Student: The target is intraflagellar transport protein 25 homolog: MLDVALASAGAQVVLATSSDENFPPENIIDGSGSTFWLTTGLFPQEFIISFTNLMNINNIRLLTTNVEGLSIERSVQNEPVNFEPLTEKVLEFVEGELQSEDIQVDATTAHHLRFVIKSGFDHFISIHRVNVNGSAVH

The starting nanobody is: EVQLVESGGGLVQPGRSLTLSCAASGSIFILYVMGWYRQAPGKQRELVAGIISRTIYYADSVKGRFTISRDNAKNSIYLQMNSLRPEDTALYYCARYNLAFGQRRYWGQGTQVTVSS

This is the structural model for those sequences.
Amino acid sequence: MLDVALASAGAQVVLATSSDENFPPENIIDGSGSTFWLTTGLFPQEFIISFTNLMNINNIRLLTTNVEGLSIERSVQNEPVNFEPLTEKVLEFVEGELQSEDIQVDATTAHHLRFVIKSGFDHFISIHRVNVNGSAVH
Amino acid sequence: EVQLVESGGGLVQPGRSLTLSCAASGSIFILYVMGWYRQAPGKQRELVAGIISRTIYYADSVKGRFTISRDNAKNSIYLQMNSLRPEDTALYYCARYNLAFGQRRYWGQGTQVTVSS
Repeated sequence: MLDVALASAGAQVVLATSSDENFPPENIIDGSGSTFWLTTGLFPQEFIISFTNLMNINNIRLLTTNVEGLSIERSVQNEPVNFEPLTEKVLEFVEGELQSEDIQVDATTAHHLRFVIKSGFDHFISIHRVNVNGSAVH
Repeated sequence: EVQLVESGGGLVQPGRSLTLSCAASGSIFILYVMGWYRQAPGKQRELVAGIISRTIYYADSVKGRFTISRDNAKNSIYLQMNSLRPEDTALYYCARYNLAFGQRRYWGQGTQVTVSS
């Protein structure tokens, strides 16, 4: 199993609904928990990670701050279109450390994952890392 | 540990202005979220204005009337409150938190703003 969501593995953040130049969306997939994407607009905020190919995925791990309502969607198309719901979470407020989620996904294929932050515990939220364990589909 | 000290509150007539100040015992550089929150009696505490890096947020109820600013040399943030209304009456708090290592929120003691004729 490999992290297919790393920039070094060829993944890209192909959409982010807001950006601050000091905390860009590419920080989500650089493999570091100490860099982050800062949202700069009103909820909902979203970003899309595209893998190099269609992948079988096992789990999605997130490191975040201030995120409350989160939904994840997937697409199997070559383009990041026709997203289908995958899961929804309500994260807990955590003080003094990053929120950490490990989401198991059963028998899931995806070329793209869309993350929708529906609400937060404060206006500013951060996404430090998304880790997706998976492998290429033939 | 960072300490935050607010000042500048008081009693003012509607339509007047006040400037709130928040002095921090530690750095307030661009990596920290600095914010002004307020709590009116019987209400929940709400974010009024916040600043991180070059990004500024204002609550809808204060847009165009309030301005947040930061002076890194003085480790201070300010809230310029113009055209004050009775509904702006609240205890105003300064807060700081660091997104880089998780959220650790430090609060000041608050400064009272009362707007009445």

Tutor: All structures and binding effects here are computed predictions, not measurements.

Student: The first trial is S53P/A100L. Ser53 in CDR2 hydrogen-bonds to the target's Asp20 and Asn22 and rests against Phe23, while Ala100 in CDR3 contacts target Phe36.

Tutor: Predicted binding is reduced, with no reliable pose. Proline lacks serine's hydroxyl and leucine needs more room, so either could be responsible.

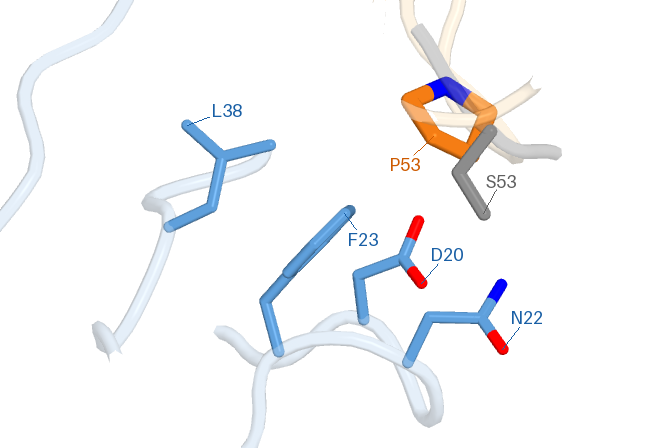
S53P beside target Asp20, Asn22 and Phe23, with the old side chain gray, the new orange and target residues blue. Here and below, any dashes link polar atoms that lie close in one sampled model; the text goes by what most predictions agree on, which may be fewer bonds.

Student: What about Y97K? Tyr97 in CDR3 hydrogen-bonds to target Asp122.

Tutor: Computed binding goes down, and the binder's placement is uncertain. A nearby aspartate is apparently not enough to make lysine fit.

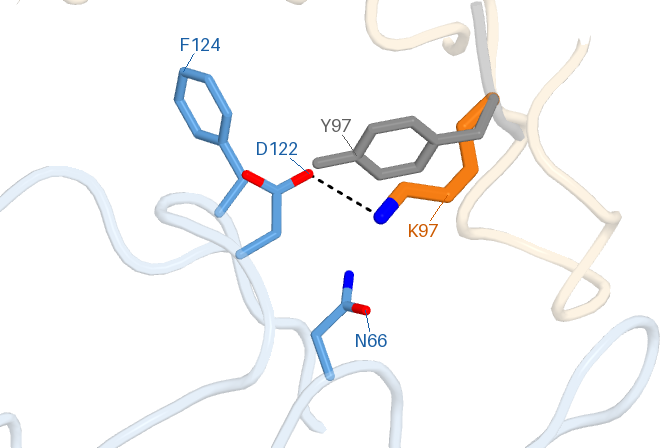
Y97K near target Asn66, Asp122 and Phe124.

Student: And I51Y? Ile51 in CDR2 only grazes target Phe124.

Tutor: It comes out behind the start in the prediction, without a dependable pose. The larger ring may disturb the binder's own packing.

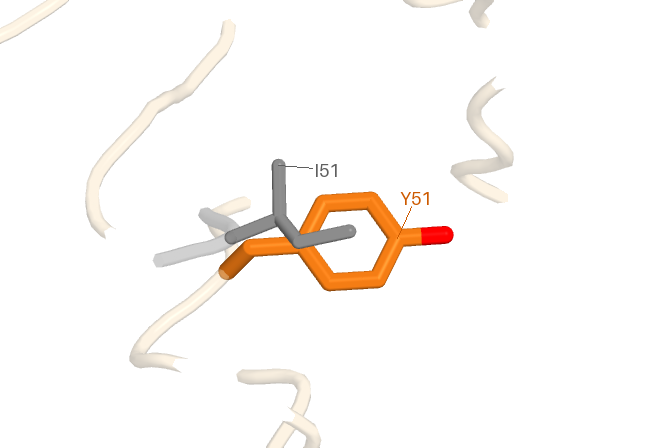
I51Y, with no target residue close enough to draw.

Student: Y97S replaces the tyrosine that bonds to target Asp122.

Tutor: Predicted binding is improved, making this the running best. Ser97 has no lasting target contact, and binder Leu99 loses its packing against target Phe36, so the contacts don't explain the gain.

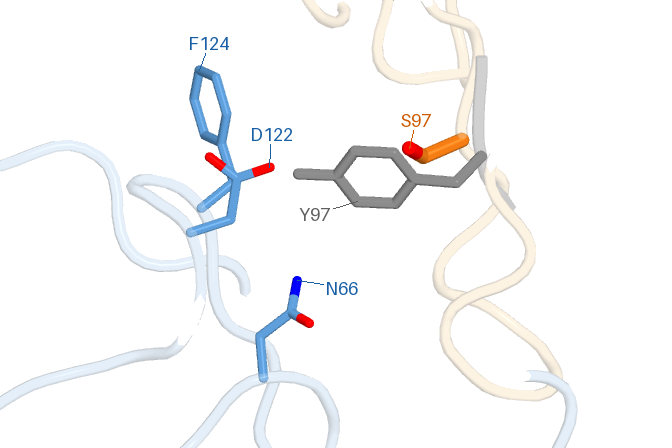
Y97S near target Asn66, Asp122 and Phe124.

Student: Next is L99R/F101M in CDR3. Leu99 makes backbone hydrogen bonds with target Thr65 and His128; Phe101 brushes the target's Gly96 to Leu98 loop.

Tutor: Computed binding goes down sharply, and no clear pose emerges. Arginine may be too long and polar for leucine's place, though its effect isn't isolated.

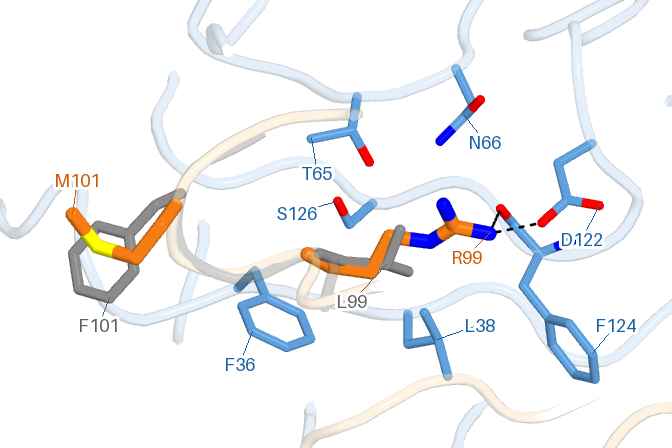
L99R/F101M with target Phe36, Thr65 and Ser126.

Student: What does T55S do? Thr55 in CDR2 hydrogen-bonds to target Asp20 and lies against Thr40 and Phe124.

Tutor: This variant is predicted to bind more tightly and becomes the running best. Ser55 keeps the Asp20 bond and Thr40 contact but leaves Phe124. The hydroxyl seems to be the useful part, and the methyl dispensable.

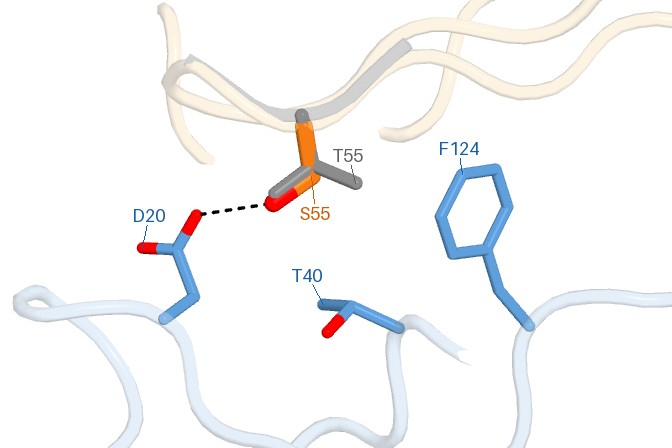
T55S among target Asp20, Thr40 and Phe124.

Student: And G102H? Gly102 in CDR3 lightly touches target Thr65 and the Gly96 loop.

Tutor: It falls far behind in the prediction, although His102 rests on Gly96 and bonds to its backbone, and binder Gln103 gains contact with Thr65. Added contacts can mislead: perhaps this turn needs glycine's small size or flexibility.

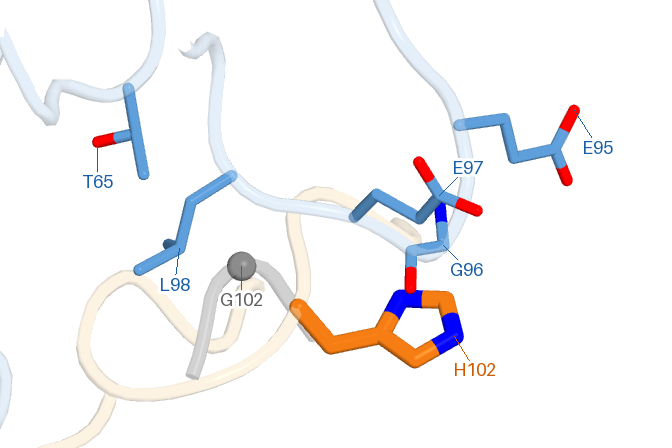
G102H beside target Thr65 and Glu95 to Leu98.

Student: Consider Y57N/A100D. Tyr57 in CDR2 lies against target His123 and Phe124; Ala100 skims target Gly33, Phe36, Leu98 and His128.

Tutor: Predicted binding is greatly reduced, with no trustworthy pose. Losing aromatic packing and putting a charge near nonpolar side chains are both plausible costs.

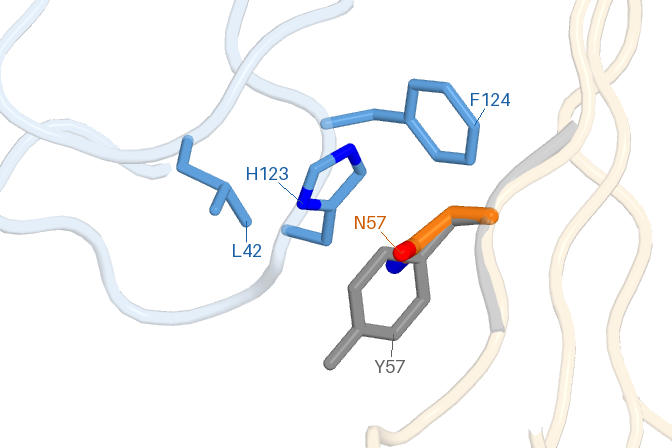
Y57N laid onto the earlier design's pose, near target Leu42, His123 and Phe124.

Student: What about A100L/G102L? Both small residues touch the target only lightly, around Phe36 and Gly96 respectively.

Tutor: The variant is predicted to bind much more weakly and cannot be placed reliably. Two leucines probably crowd this stretch of CDR3.

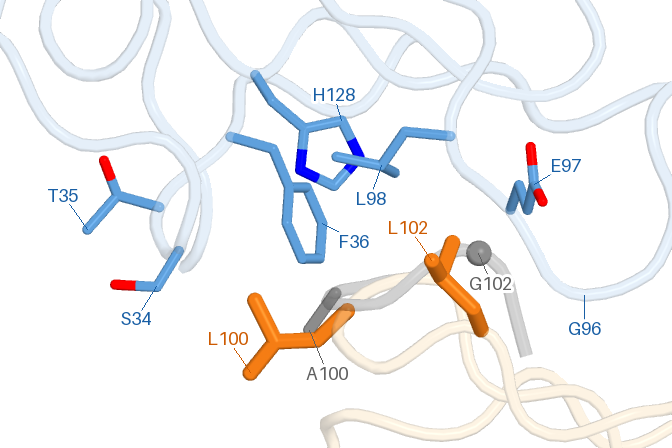
A100L/G102L with target Phe36, Gly96, Leu98 and His128.

Student: Then comes S97Y/F101T. Ser97 has no stable target partner, and Phe101 grazes the target's Gly96 loop.

Tutor: Computed binding goes up, and both substitutions enter the running best. Tyr97 regains its bond to target Asp122, Thr101 still grazes the loop, and binder Leu31 picks up target Phe36. Since serine beat tyrosine earlier, Thr101 may supply the gain, or the two may work together.

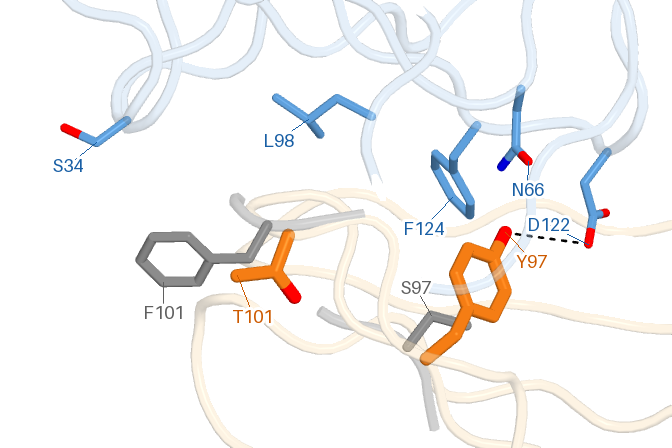
S97Y/F101T with target Asn66, Leu98 and Asp122.

Student: How does I52E/S53K fare? Ile52 in CDR2 nestles against target Leu38 and Phe124; Ser53 bonds to target Asp20 and Asn22.

Tutor: It comes out far behind in the prediction, lacking a settled pose. Glutamate likely suits the hydrophobic patch poorly, and lysine may be too long to replace serine's bonds.

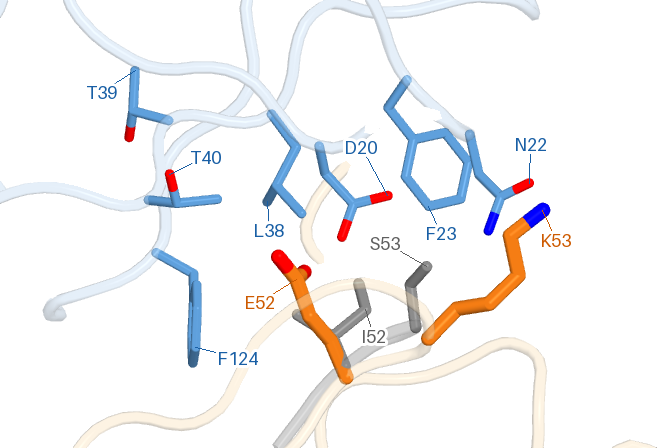
I52E/S53K laid onto the earlier design's pose, near target Asp20, Asn22, Leu38 and Phe124.

Student: In CDR1 there is I30M/V33W. Ile30 contacts target Asn22, and Val33 contacts target Phe124.

Tutor: Predicted binding is strongly reduced. Both contacts persist and binder Ser55 reaches Phe124, but binder Leu99 loses its packing and backbone bond with target Thr65. Tryptophan's bulk may shift the binder.

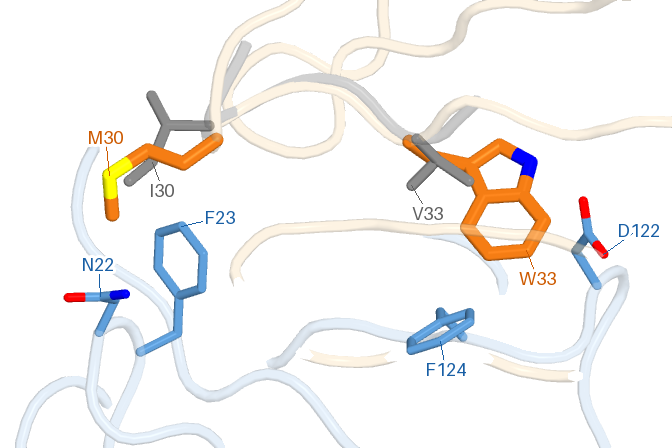
I30M/V33W with target Asn22, Phe23 and Phe124.

Student: And S53G/R104L? Ser53 engages target Asp20, Asn22 and Phe23, while Arg104 in CDR3 leans on target Glu95.

Tutor: Computed binding goes down steeply. Leu104 still meets Glu95, but Gly53 merely brushes Asp20 and Asn22. The lost hydrogen bonds are a likely cause, though the substitutions aren't separated.

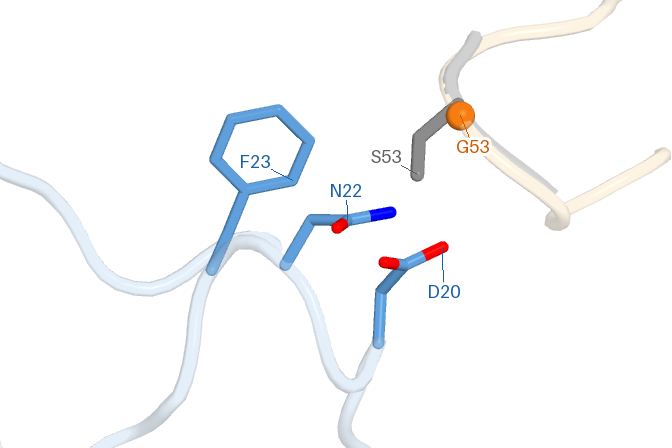
S53G beside target Asp20, Asn22 and Phe23.

Student: What of A100R/Q103L? Ala100 now sits against target Phe36, and Gln103 just reaches target Gly96.

Tutor: This pair is predicted to bind far more weakly. Arg100 contacts target Ser34 and Phe36, and Leu103 stays marginal. However, binder Leu31 loses Phe36, and binder Leu99 loses its hold on target Thr65. The long arginine may displace its neighbours.

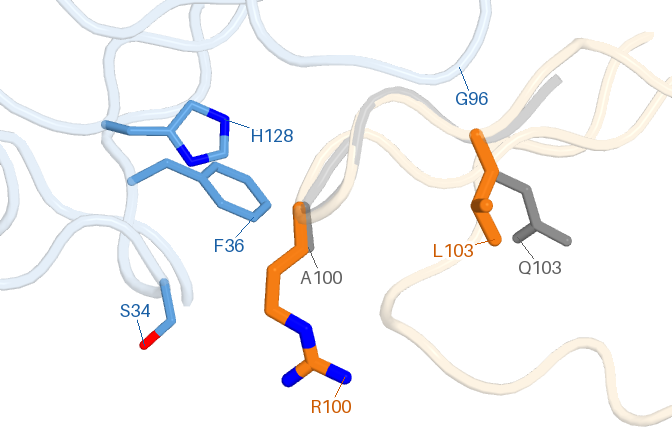
A100R/Q103L with target Ser34, Phe36 and Gly96.

Student: Next is L31S/R105K. Leu31 in CDR1 touches target Phe23 and Phe36. Arg105 in CDR3 forms a salt bridge with target Asp122 and a backbone hydrogen bond with Glu95.

Tutor: It comes out ahead in the prediction and becomes the running best. Ser31 keeps only Phe36, and Lys105 only the salt bridge. Binder Tyr97 now packs against Asp122, while Ala100 eases off Phe36. The contacts don't clearly explain the gain, and neither substitution can be credited alone.

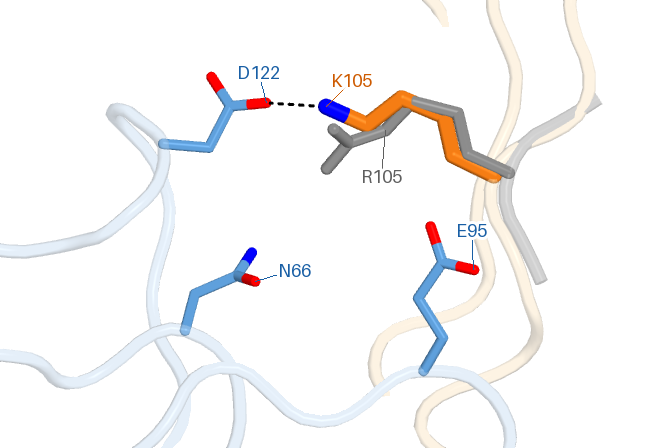
R105K near target Asn66, Glu95 and Asp122.

Student: What does S53W do? Ser53 still bonds to target Asp20 and Asn22, beside Phe23.

Tutor: Predicted binding is greatly reduced. Trp53 lies against Asn22 without either bond. Binder Tyr97 gains a bond to target Asn66, but binder Ile30 loses Asn22, and binder Arg54 loses its backbone bond with Asp20 and its packing on target Glu21. This single substitution suggests the site needs something small and polar.

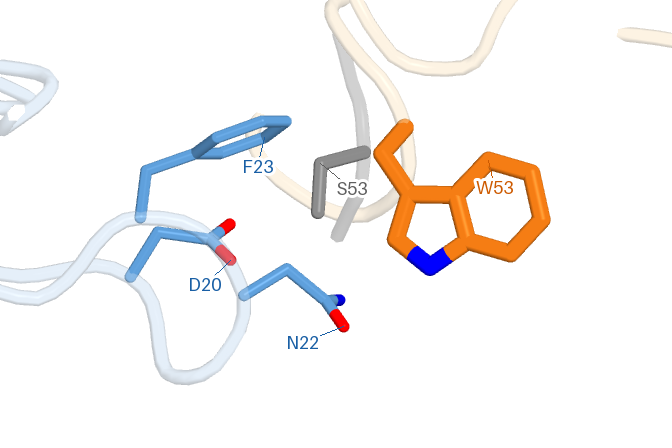
S53W beside target Asp20, Asn22 and Phe23.

Student: And R54T? Arg54 in CDR2 has that backbone bond with target Asp20, plus packing and a salt bridge with Glu21.

Tutor: Predicted binding is essentially unchanged, so Arg54 stays. Thr54 keeps the backbone bond and adds another hydrogen bond to Asp20, perhaps offsetting the loss of Glu21.

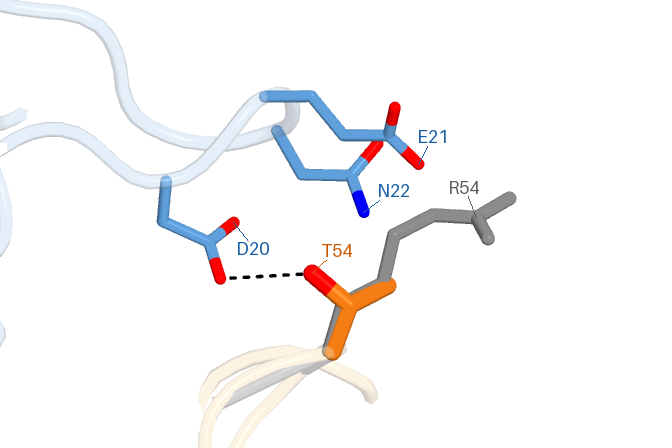
R54T beside target Asp20, Glu21 and Asn22.

Student: R104E reverses a charge. Arg104 rests on target Glu95 and forms a salt bridge with it.

Tutor: Computed binding stays about level, and the running best keeps arginine. Glu104 only skims target Glu95 and Gly96, so that bridge probably contributes little.

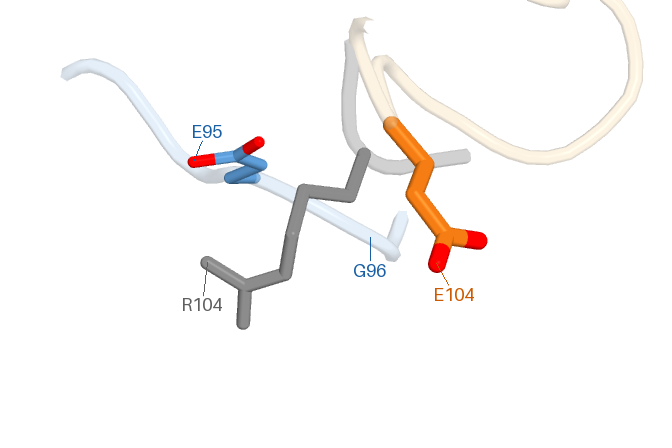
R104E near target Glu95 and Gly96.

Student: Which design is best overall?

Tutor: The one carrying L31S/T55S/F101T/R105K, with Tyr97 restored. It has a confidently modelled interface and is predicted to bind much more tightly than the start: EVQLVESGGGLVQPGRSLTLSCAASGSIFISYVMGWYRQAPGKQRELVAGIISRSIYYADSVKGRFTISRDNAKNSIYLQMNSLRPEDTALYYCARYNLATGQRKYWGQGTQVTVSS

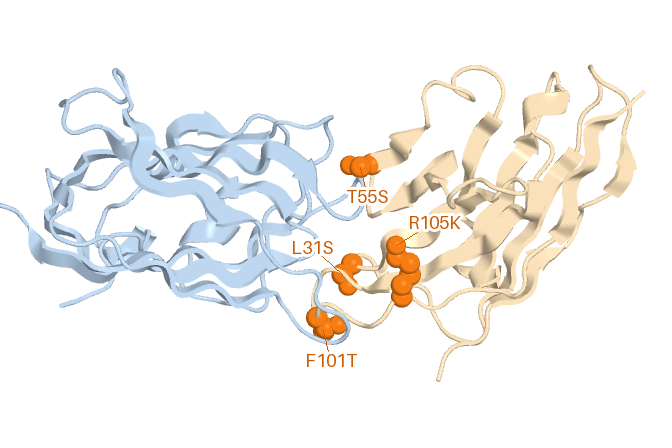
The whole final complex, target pale blue and binder pale orange, with side chains that differ from the start as orange spheres.

Student: So what does this target want from a binder?

Tutor: The predictions favor small hydroxyl side chains at binder positions 53 and 55, facing the target's Asp20 loop. They favor nonpolar or aromatic packing from Val33, Ile52 and Tyr57 around target Phe124, and Leu99 against target Phe36, Thr65 and Ser126, though those positions were only changed in pairs. Target Asp122 takes a hydrogen bond from framework Tyr37, packing from binder Tyr97 and a salt bridge from Lys105, whereas the bridges from binder positions 54 and 104 appear optional.

The predictions disfavor tyrosine at binder position 51, lysine at 97 and bulk at 53 or 102. Paired substitutions also caution against enlarging Val33 or Ala100, or putting a charge at 52, 99 or 100.